Designing a minibinder against a KRAB-A domain-containing protein 2-like target

How does a small protein grip a surface that mixes positive charge, polar groups and exposed rings? That is the problem posed by this site on KRAB-A domain-containing protein 2-like from Polyphaga, where a helix and nearby loops present arginines, lysine and amides alongside a proline and a tyrosine. A binder must cover the nonpolar parts without stranding polar groups that were well served by water. All structures and binding outcomes here come from computed models of the complex, not from measurements.

The target, which may be one domain of the full protein: MEKEEPLSDMKNRFNNRLTELVSVKSQNSQIFTKTAYMEMIKKVKNSKSKQTNKTPSDYQRLRRFDVMTIREVEKLIVPVKEDNVIKYYVHTEEIFDTLRDLHITIGHGGRNRMEKEVHSKFKNITREMIVIYLNLCMTCQKKH

The starting binder, 90 residues long: NEEEELLQRVGKAVYERADEDPEISAIFDQLSEEEFAELMEAFVAFLREEEEAGRLDDALLRFVAGEEDEEALRRLYAFFKRWLRRYRAQ

Predicted starting complex, target first:
């Protein structure tokens, strides 16, 4: 019987593999370190505050990003369209906990269900990240 | 300055219409902020070349002169789309 891995060890293994994944993908992937995430929040707020004289960079930034405050925490989101769907960006330090919490909520569902739920709520969590998480989840490893 | 103002106005005019245009939106989704800025600079340069050569129609001339009536904005966007298709084909 395999021993259940402590949560902190799983998170560290996930983050190590995430670092490897990010090192090979990066152009317009929208994957953020925490520092880059917080800096993007500041840039978006600055671009929104301009009444006139927005640059093309300001317009492209505002096309891709907005900021929403949830329980006094600023979050980077995809600008809300007429369908009122909110999708979040996450930074690398929160991806593991985000995936873990969602996976528990859906009852340890498989890759297809996990992918559907993740992509309905998050813009920048990729299929590969979901697979990394699922390979580390011991509950799912015990299933045939 | 006048060139920076034109660039800002072109960026705004294109941005506002592109959001409702799936073809152009898909192209813009692939661009960094820097790549988008370079694209807009290239378009403004082309617009100025066409102005100098006398090839702009009345609606485009109104836009360049500072007017932003609906017809001028619509014509600018149509002109941008046609330019973009040729620009990307090269």
């Amino acid at each position: 019987m395999e021993k259940e891995e402590p949560l902190s060890d799983m998170k560290n293994r996930f983050n190590n593999r995430l670092t490897e994944l990010v090192s090979v993908k990066s152009q317009n992937s929208q994957i953020f370190t925490k520092t880059a995430y917080m800096e993007m929040i500041k840039k978006v707020k600055n671009s929104k505050s301009k009444q006139t004289n927005k640059t093309p960079s300001d317009y492209q930034r505002l096309r891709r990003f907005d900021v929403m405050t949830i329980r006094e925490v600023e979050k980077l989101i995809v600008p809300v369209k007429e369908d009122n769907v909110i999708k979040y960006y996450v930074h690398t330090e929160e991806i593991f906990d985000t995936l873990r919490d969602l996976h528990i909520t859906i009852g340890h569902g498989g890759r297809n269900r996990m992918e559907k739920e993740v992509h309905s709520k998050f813009k920048n969590i990729t299929r590969e990240m979901i697979v990394i998480y699922l390979n580390l989840c011991m509950t799912c490893q015990k299933k045939h | 300055n006048e060139e920076e103002e034109l660039l800002q106005r072109v960026g705004k005019a294109v941005y506002e219409r592109a959001d409702e245009d799936p073809e152009i939106s898909a192209i813009f989704d692939q661009l960094s902020e820097e790549e988008f800025a370079e694209l807009m600079e290239a378009f403004v340069a082309f617009l100025r070349e066409e102005e100098e050569a006398g090839r702009l129609d009345d609606a485009l001339l109104r836009f360049v002169a500072g007017e932003e009536d609906e017809e001028a904005l619509r014509r600018l966007y149509a002109f941008f789309k046609r330019w973009l298709r040729r620009y990307r084909a090269q």

In the starting model, the binder's first helix lies against the target's Asn53, Pro56, Tyr59 and Arg63. Its second helix and the following loop reach the target's Gln60, Arg63 and Arg64, while its third helix meets Pro56, Ser57, Gln60 and Arg61. Each round makes a mutation in the binder and compares the result with the working design, the best one so far.

Round 1. If the working design acquires Lys12Gln, which way does binding move?

Prediction: Probably nowhere. Lys12, in the binder's first helix, rests against the target's Tyr59, and glutamine does the same. The positive charge seems dispensable, perhaps because the ring mainly meets the side chain's carbon stem. The working design keeps lysine.

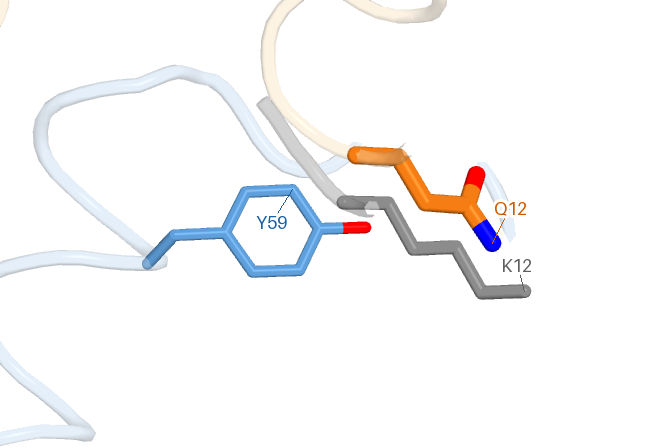
Lys12Gln near Tyr59, with the old side chain in gray, the new one in orange and target residues in blue. In every panel, a dashed line is a polar contact in that particular model; the text counts only contacts that most of the models share.

Round 2. Does the binder bind better or worse after Lys12Asn?

Prediction: Worse, apparently. The model finds no reliable placement for this variant, so there are no new contacts to read. Asparagine is one methylene shorter than glutamine and less suited to helices, so it may fall short of the target's Tyr59 or unsettle its own helix. Lysine stays.

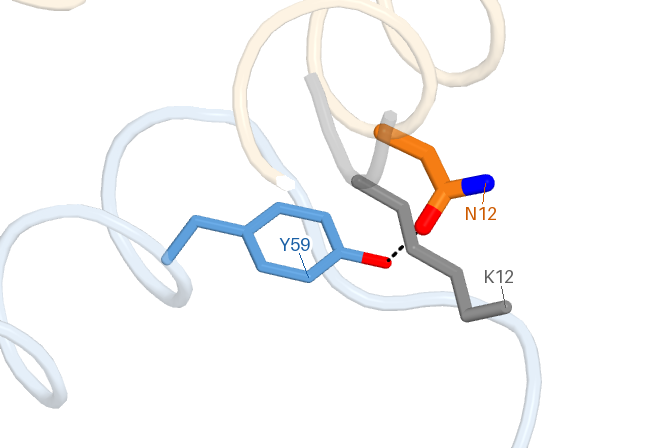
Lys12Asn and the target's Tyr59.

Round 3. Does Met40Leu reduce how well the binder holds onto the target?

Prediction: No, the hold is essentially unaffected. Met40, in the binder's third helix, leans on the target's Pro56, and leucine preserves that contact. Both offer a medium-sized, nonpolar surface to the proline ring. With nothing gained, methionine remains.

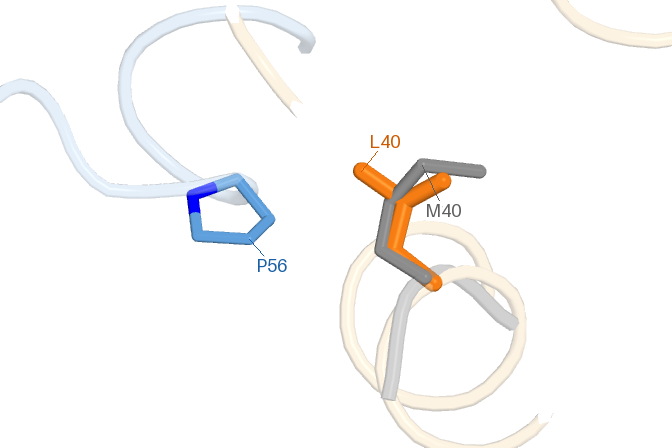
Met40Leu beside the target's Pro56.

Round 4. Suppose the working design takes on Leu7Ile: where does binding go?

Prediction: It most likely stays flat. The binder's Leu7 approaches the target's Pro56 from the first helix, and isoleucine touches it too. Moving the branch closer to the backbone seems to matter little to this hydrophobic contact. Leucine is retained.

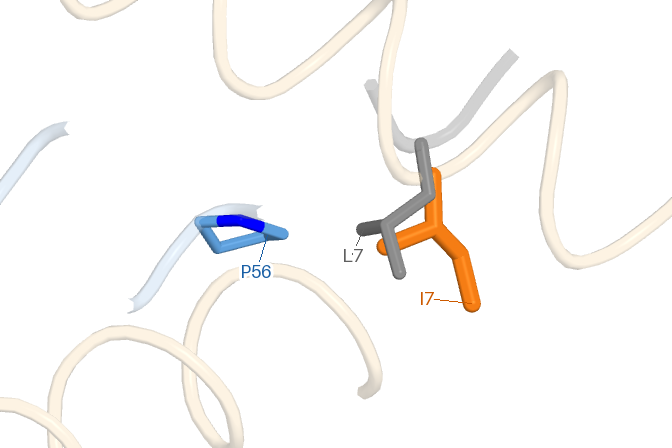
Leu7Ile next to the target's Pro56.

Round 5. Is binding better or worse with Lys12Arg?

Prediction: Neither, it should be similar. Arginine lies against the target's Tyr59 just as lysine does. Lysine, glutamine and arginine all work here while asparagine fares worse, which suggests that length or helix preference counts for more than charge. The working design is unchanged.

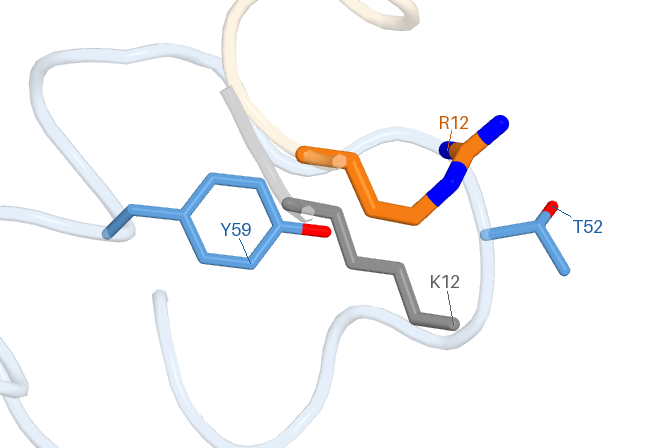
Lys12Arg with the target's Thr52 and Tyr59.

Round 6. Does Leu7Met loosen the binder's hold?

Prediction: No, the hold is about the same. Flexible, unbranched methionine covers the target's Pro56 in leucine's place. This first-helix position appears to accept several nonpolar shapes of similar size, and Leu7 stays.

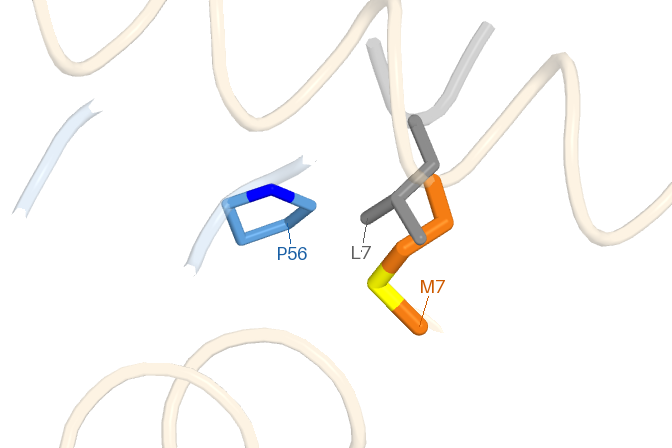
Leu7Met against the target's Pro56.

Round 7. If Gln8Asn enters the working design, which direction does binding take?

Prediction: Upward, most likely. Gln8, in the binder's first helix, touches Asn53 in a target loop and forms a hydrogen bond to its backbone. Asparagine gives up both interactions and settles against the target's Lys54. The shorter amide may fit this loop more comfortably, though the contacts alone do not explain why the trade pays. Asn8 is carried forward.

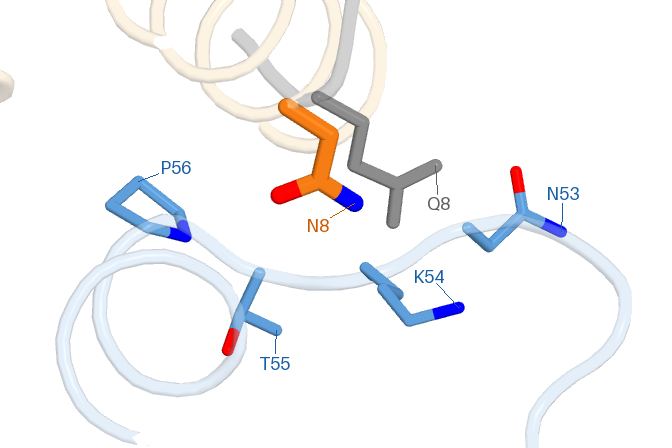
Gln8Asn alongside the target's Asn53, Lys54, Thr55 and Pro56.

Round 8. Does the binder do better or worse after Gly11Lys?

Prediction: Much worse, apparently. Gly11, in the binder's first helix, only grazes the target's Pro56 and Tyr59, and with lysine there the model yields no trustworthy arrangement of the complex. A long, charged side chain probably cannot fit where the two helices pass so closely, and the target's nearby positive charges may add to the difficulty. The mutation is dropped.

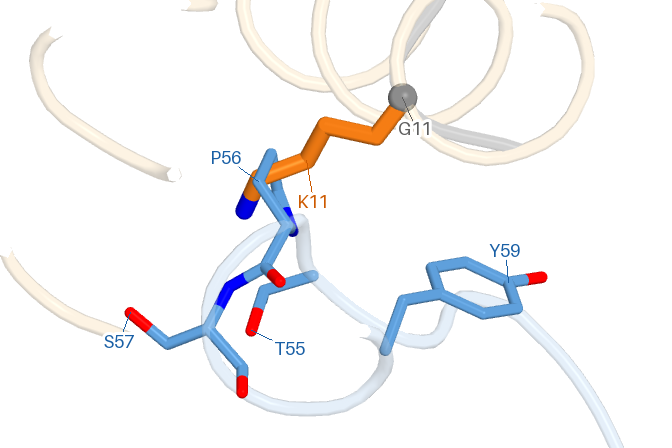
Gly11Lys laid onto the earlier design's pose, with the target's Thr55, Pro56, Ser57 and Tyr59.

Round 9. Does Ser32Gln weaken the hold on the target?

Prediction: No, the hold hardly changes. Ser32, in the loop between the binder's second and third helices, just brushes the target's Gln60 and Arg64. Glutamine reaches farther, making hydrogen bonds to the target's Arg64 and the backbone of its Asn28. Such bonds may merely replace ones made with water, at the cost of pinning down a flexible side chain. Serine stays.

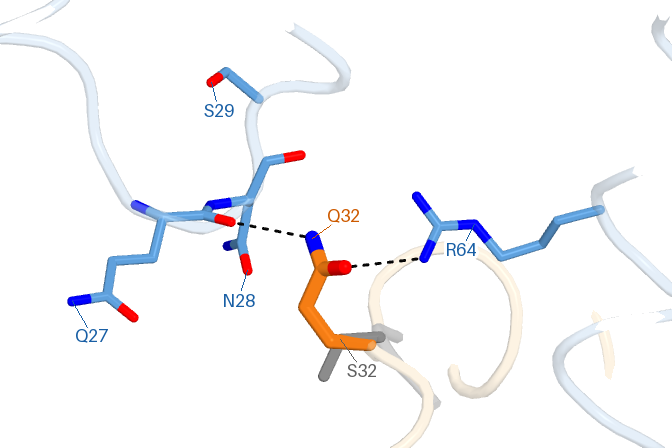
Ser32Gln near the target's Gln27, Asn28, Ser29 and Arg64.

Round 10. Imagine the working design with Gly11Ala: which way does binding shift?

Prediction: Most likely upward. Where glycine is scarcely in contact, alanine's methyl group nestles against the target's Pro56 and Tyr59. It plausibly fills a gap too small for lysine, and alanine also favors a helix more than glycine does. Ala11 joins Asn8 in the working design.

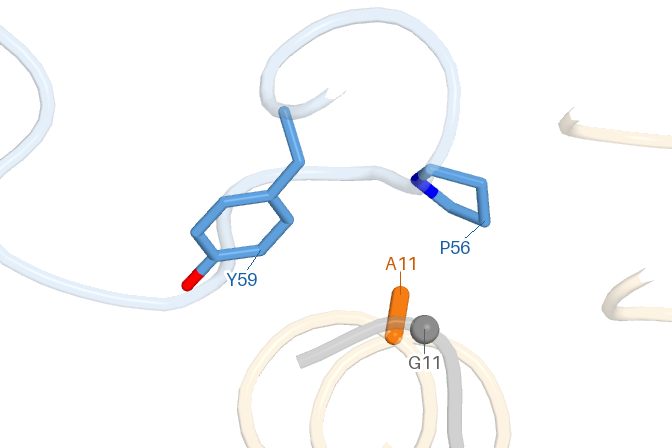
Gly11Ala by the target's Pro56 and Tyr59.

Round 11. Will the binder bind better or worse with Phe28Leu?

Prediction: Better. Phe28, in the binder's second helix, presses on the target's Arg63 and makes a backbone hydrogen bond to its Gln60. Leucine keeps both, and the gains appear elsewhere. The binder's Tyr15 now reaches the target's Leu62, its Asp19 forms a salt bridge with the target's Arg63, and its Glu33 touches the target's Ser57, as it did at the start. Removing the bulky ring may let the binder seat itself more closely. Leu28 is carried forward.

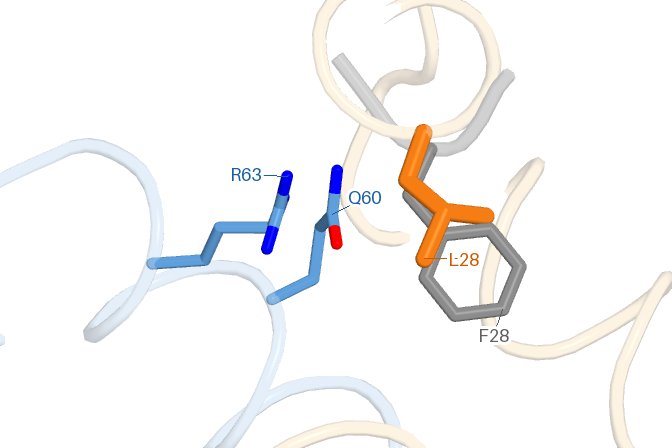
Phe28Leu with the target's Gln60 and Arg63.

Round 12. Does Met40Phe reduce the binder's grip?

Prediction: Yes, the grip is reduced. Methionine sits against the target's Pro56, but phenylalanine makes only glancing contact. The binder's Ser25 also loses a hydrogen bond to the target's Arg63, and its Glu33 leaves the target's Ser57. Since leucine is tolerated here, the likely trouble is a large, rigid ring that shifts the fit of the third helix. Methionine is kept.

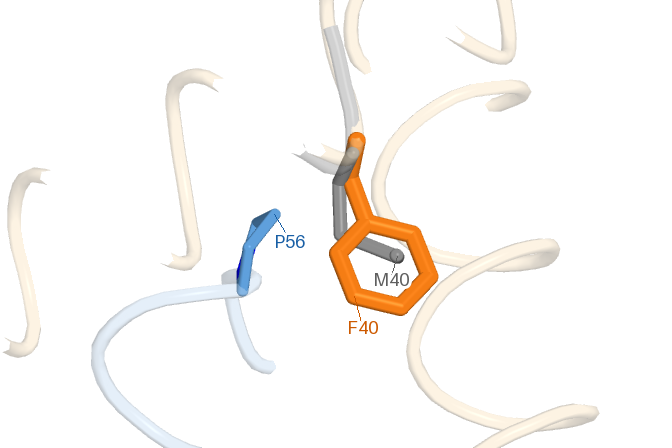
Met40Phe and the target's Pro56.

Round 13. If the working design, now carrying Ala11 and Leu28, acquires Ser32Gln, where does binding move?

Prediction: Probably nowhere. The loop serine now skims the target's Asn28, Gln60 and Arg64, and glutamine forms a hydrogen bond to that arginine. In both backgrounds, then, extra hydrogen bonding from this loop brings no clear computed benefit. Ser32 remains.

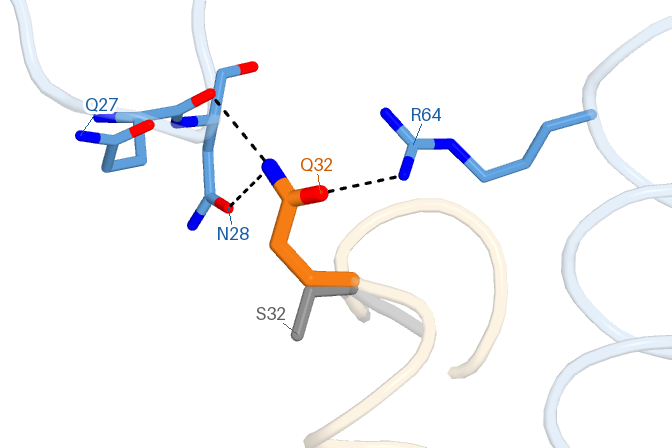
Ser32Gln beside the target's Gln27, Asn28 and Arg64.

Round 14. Is the binder better or worse off after Ala11Ser?

Prediction: Neither, binding should be similar. Serine fits against the target's Pro56 and Tyr59 as alanine does, although the salt bridge between the binder's Asp19 and the target's Arg63 disappears. Together with the glycine and lysine results, this suggests that the position calls for a small side chain and can tolerate a hydroxyl. Alanine stays.

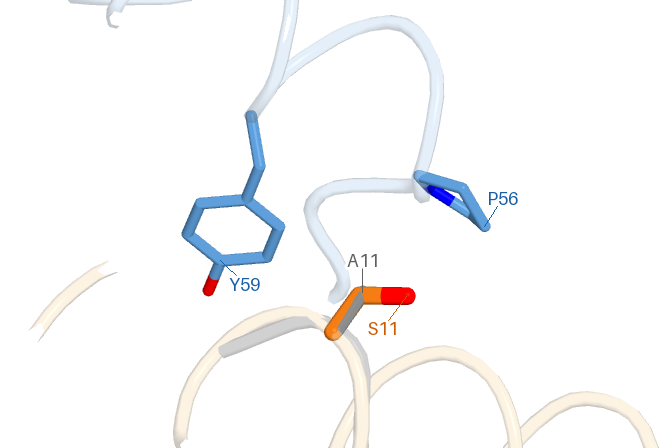
Ala11Ser next to the target's Pro56 and Tyr59.

Round 15. Does Phe36Leu lessen the hold on the target?

Prediction: Yes, the hold weakens. Phe36, in the binder's third helix, spans the target's Pro56 and Gln60. Leucine touches both, but the surroundings rearrange. The binder's Tyr15 leaves the target's Leu62 to lie against and hydrogen-bond with Gln60, while the binder's Glu33 loses the target's Ser57. The broad ring may support a fit that smaller leucine cannot, so the swap that helps at position 28 does not transfer here. Phenylalanine is retained.

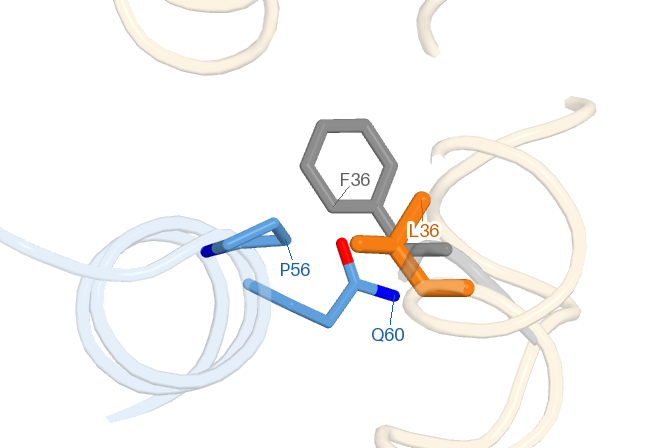
Phe36Leu with the target's Pro56 and Gln60.

Round 16. Suppose the working design acquires Phe36Glu: which direction does binding go?

Prediction: Sharply downward, most likely. Glutamate still touches the target's Gln60 and forms salt bridges with its Arg63 and Arg64, but abandons Pro56. Elsewhere, the binder's Asn8, Tyr15 and Asp19 lose their respective contacts with the target's Lys54, Leu62 and Arg63. The new charge pairs apparently cannot repay the loss of nonpolar cover and the wider disruption. Phe36 stays.

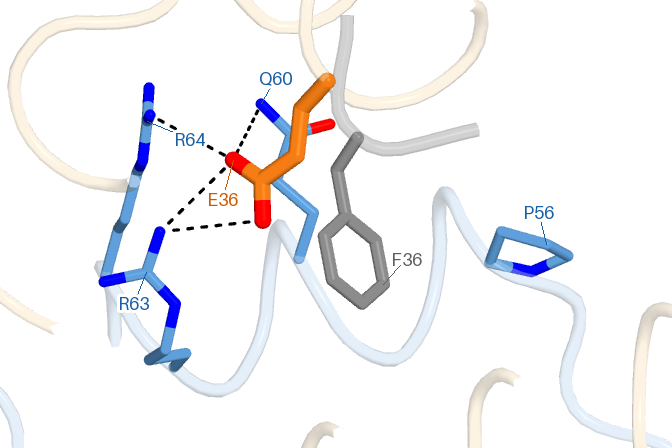
Phe36Glu among the target's Pro56, Gln60, Arg63 and Arg64.

Round 17. Does the binder bind better or worse following Leu31His?

Prediction: Neither, it should be much the same. Leu31, in the loop after the binder's second helix, forms a hydrogen bond to the target's Gln60 through its backbone. Histidine has the same backbone and keeps that bond, which probably explains the indifference. Leucine remains.

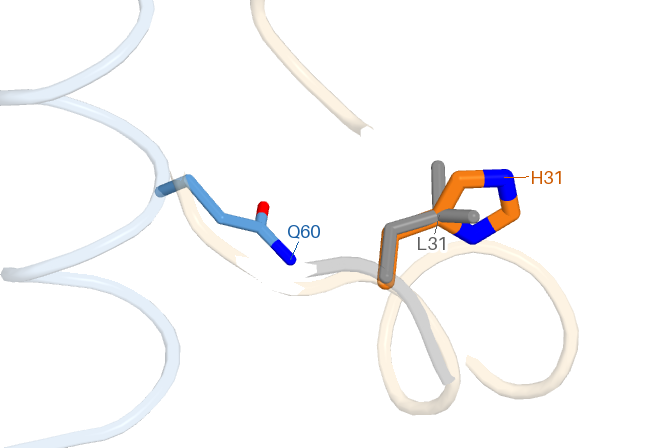
Leu31His near the target's Gln60.

Round 18. Does Leu31Gln reduce how firmly the binder holds on?

Prediction: No, the hold is largely unaffected. The backbone hydrogen bond to the target's Gln60 survives with glutamine too. Nonpolar, aromatic and amide side chains all serve, suggesting that the loop's path matters more than the residue's identity. The working design keeps Leu31.

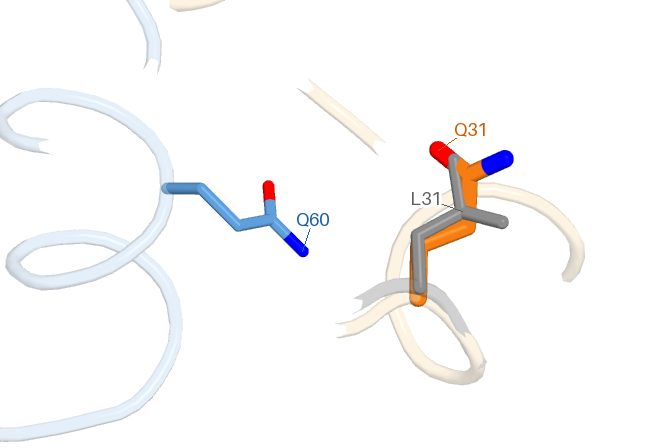
Leu31Gln by the target's Gln60.

The best design overall is Gln8Asn/Gly11Ala/Phe28Leu. It is predicted to bind far better than the starting binder, and its interface is modelled with confidence.

Its sequence: NEEEELLNRVAKAVYERADEDPEISAILDQLSEEEFAELMEAFVAFLREEEEAGRLDDALLRFVAGEEDEEALRRLYAFFKRWLRRYRAQ

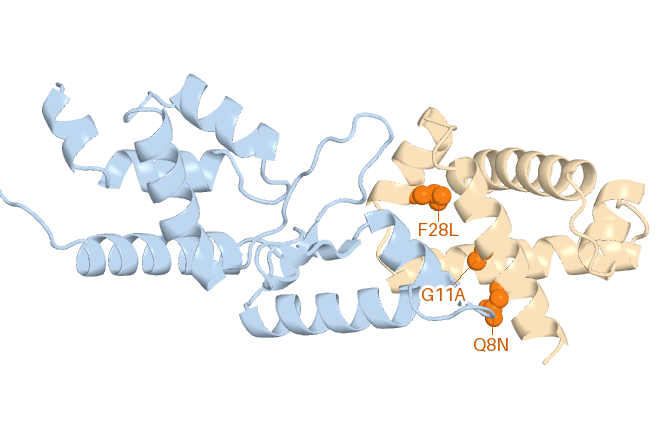
The whole final complex, with the target in pale blue, the binder in pale orange and the side chains that differ from the start as orange spheres.

So what does this target want from a binder? The predictions favor close, well-sized cover for the target's Pro56 and Tyr59. On the binder, that means a medium nonpolar residue at position 7, methionine or leucine at 40, alanine or serine at 11, a long side chain such as lysine, glutamine or arginine at 12, and phenylalanine at 36. They also favor asparagine over glutamine at 8, against the target's Lys54, and leucine over phenylalanine at 28, against its Arg63.

Around this core, the modelled binder pairs Asp19 and Asp29 with the target's Arg63 and Glu33 with its Arg61. The binder's Ser25 hydrogen-bonds to that same Arg63, and its Tyr15 lies across the target's Tyr59, Leu62 and Arg63. These residues are never mutated, so their individual worth is untested. The binder's backbone at 28 and 31 holds the target's Gln60, and the side chains tried at 31 and 32 make little predicted difference.

The predictions argue against lysine at binder position 11, asparagine at 12, phenylalanine at 40, and a smaller or acidic replacement for Phe36. At this site, they favor a snug fit around the proline and tyrosine over simply adding hydrogen bonds or salt bridges.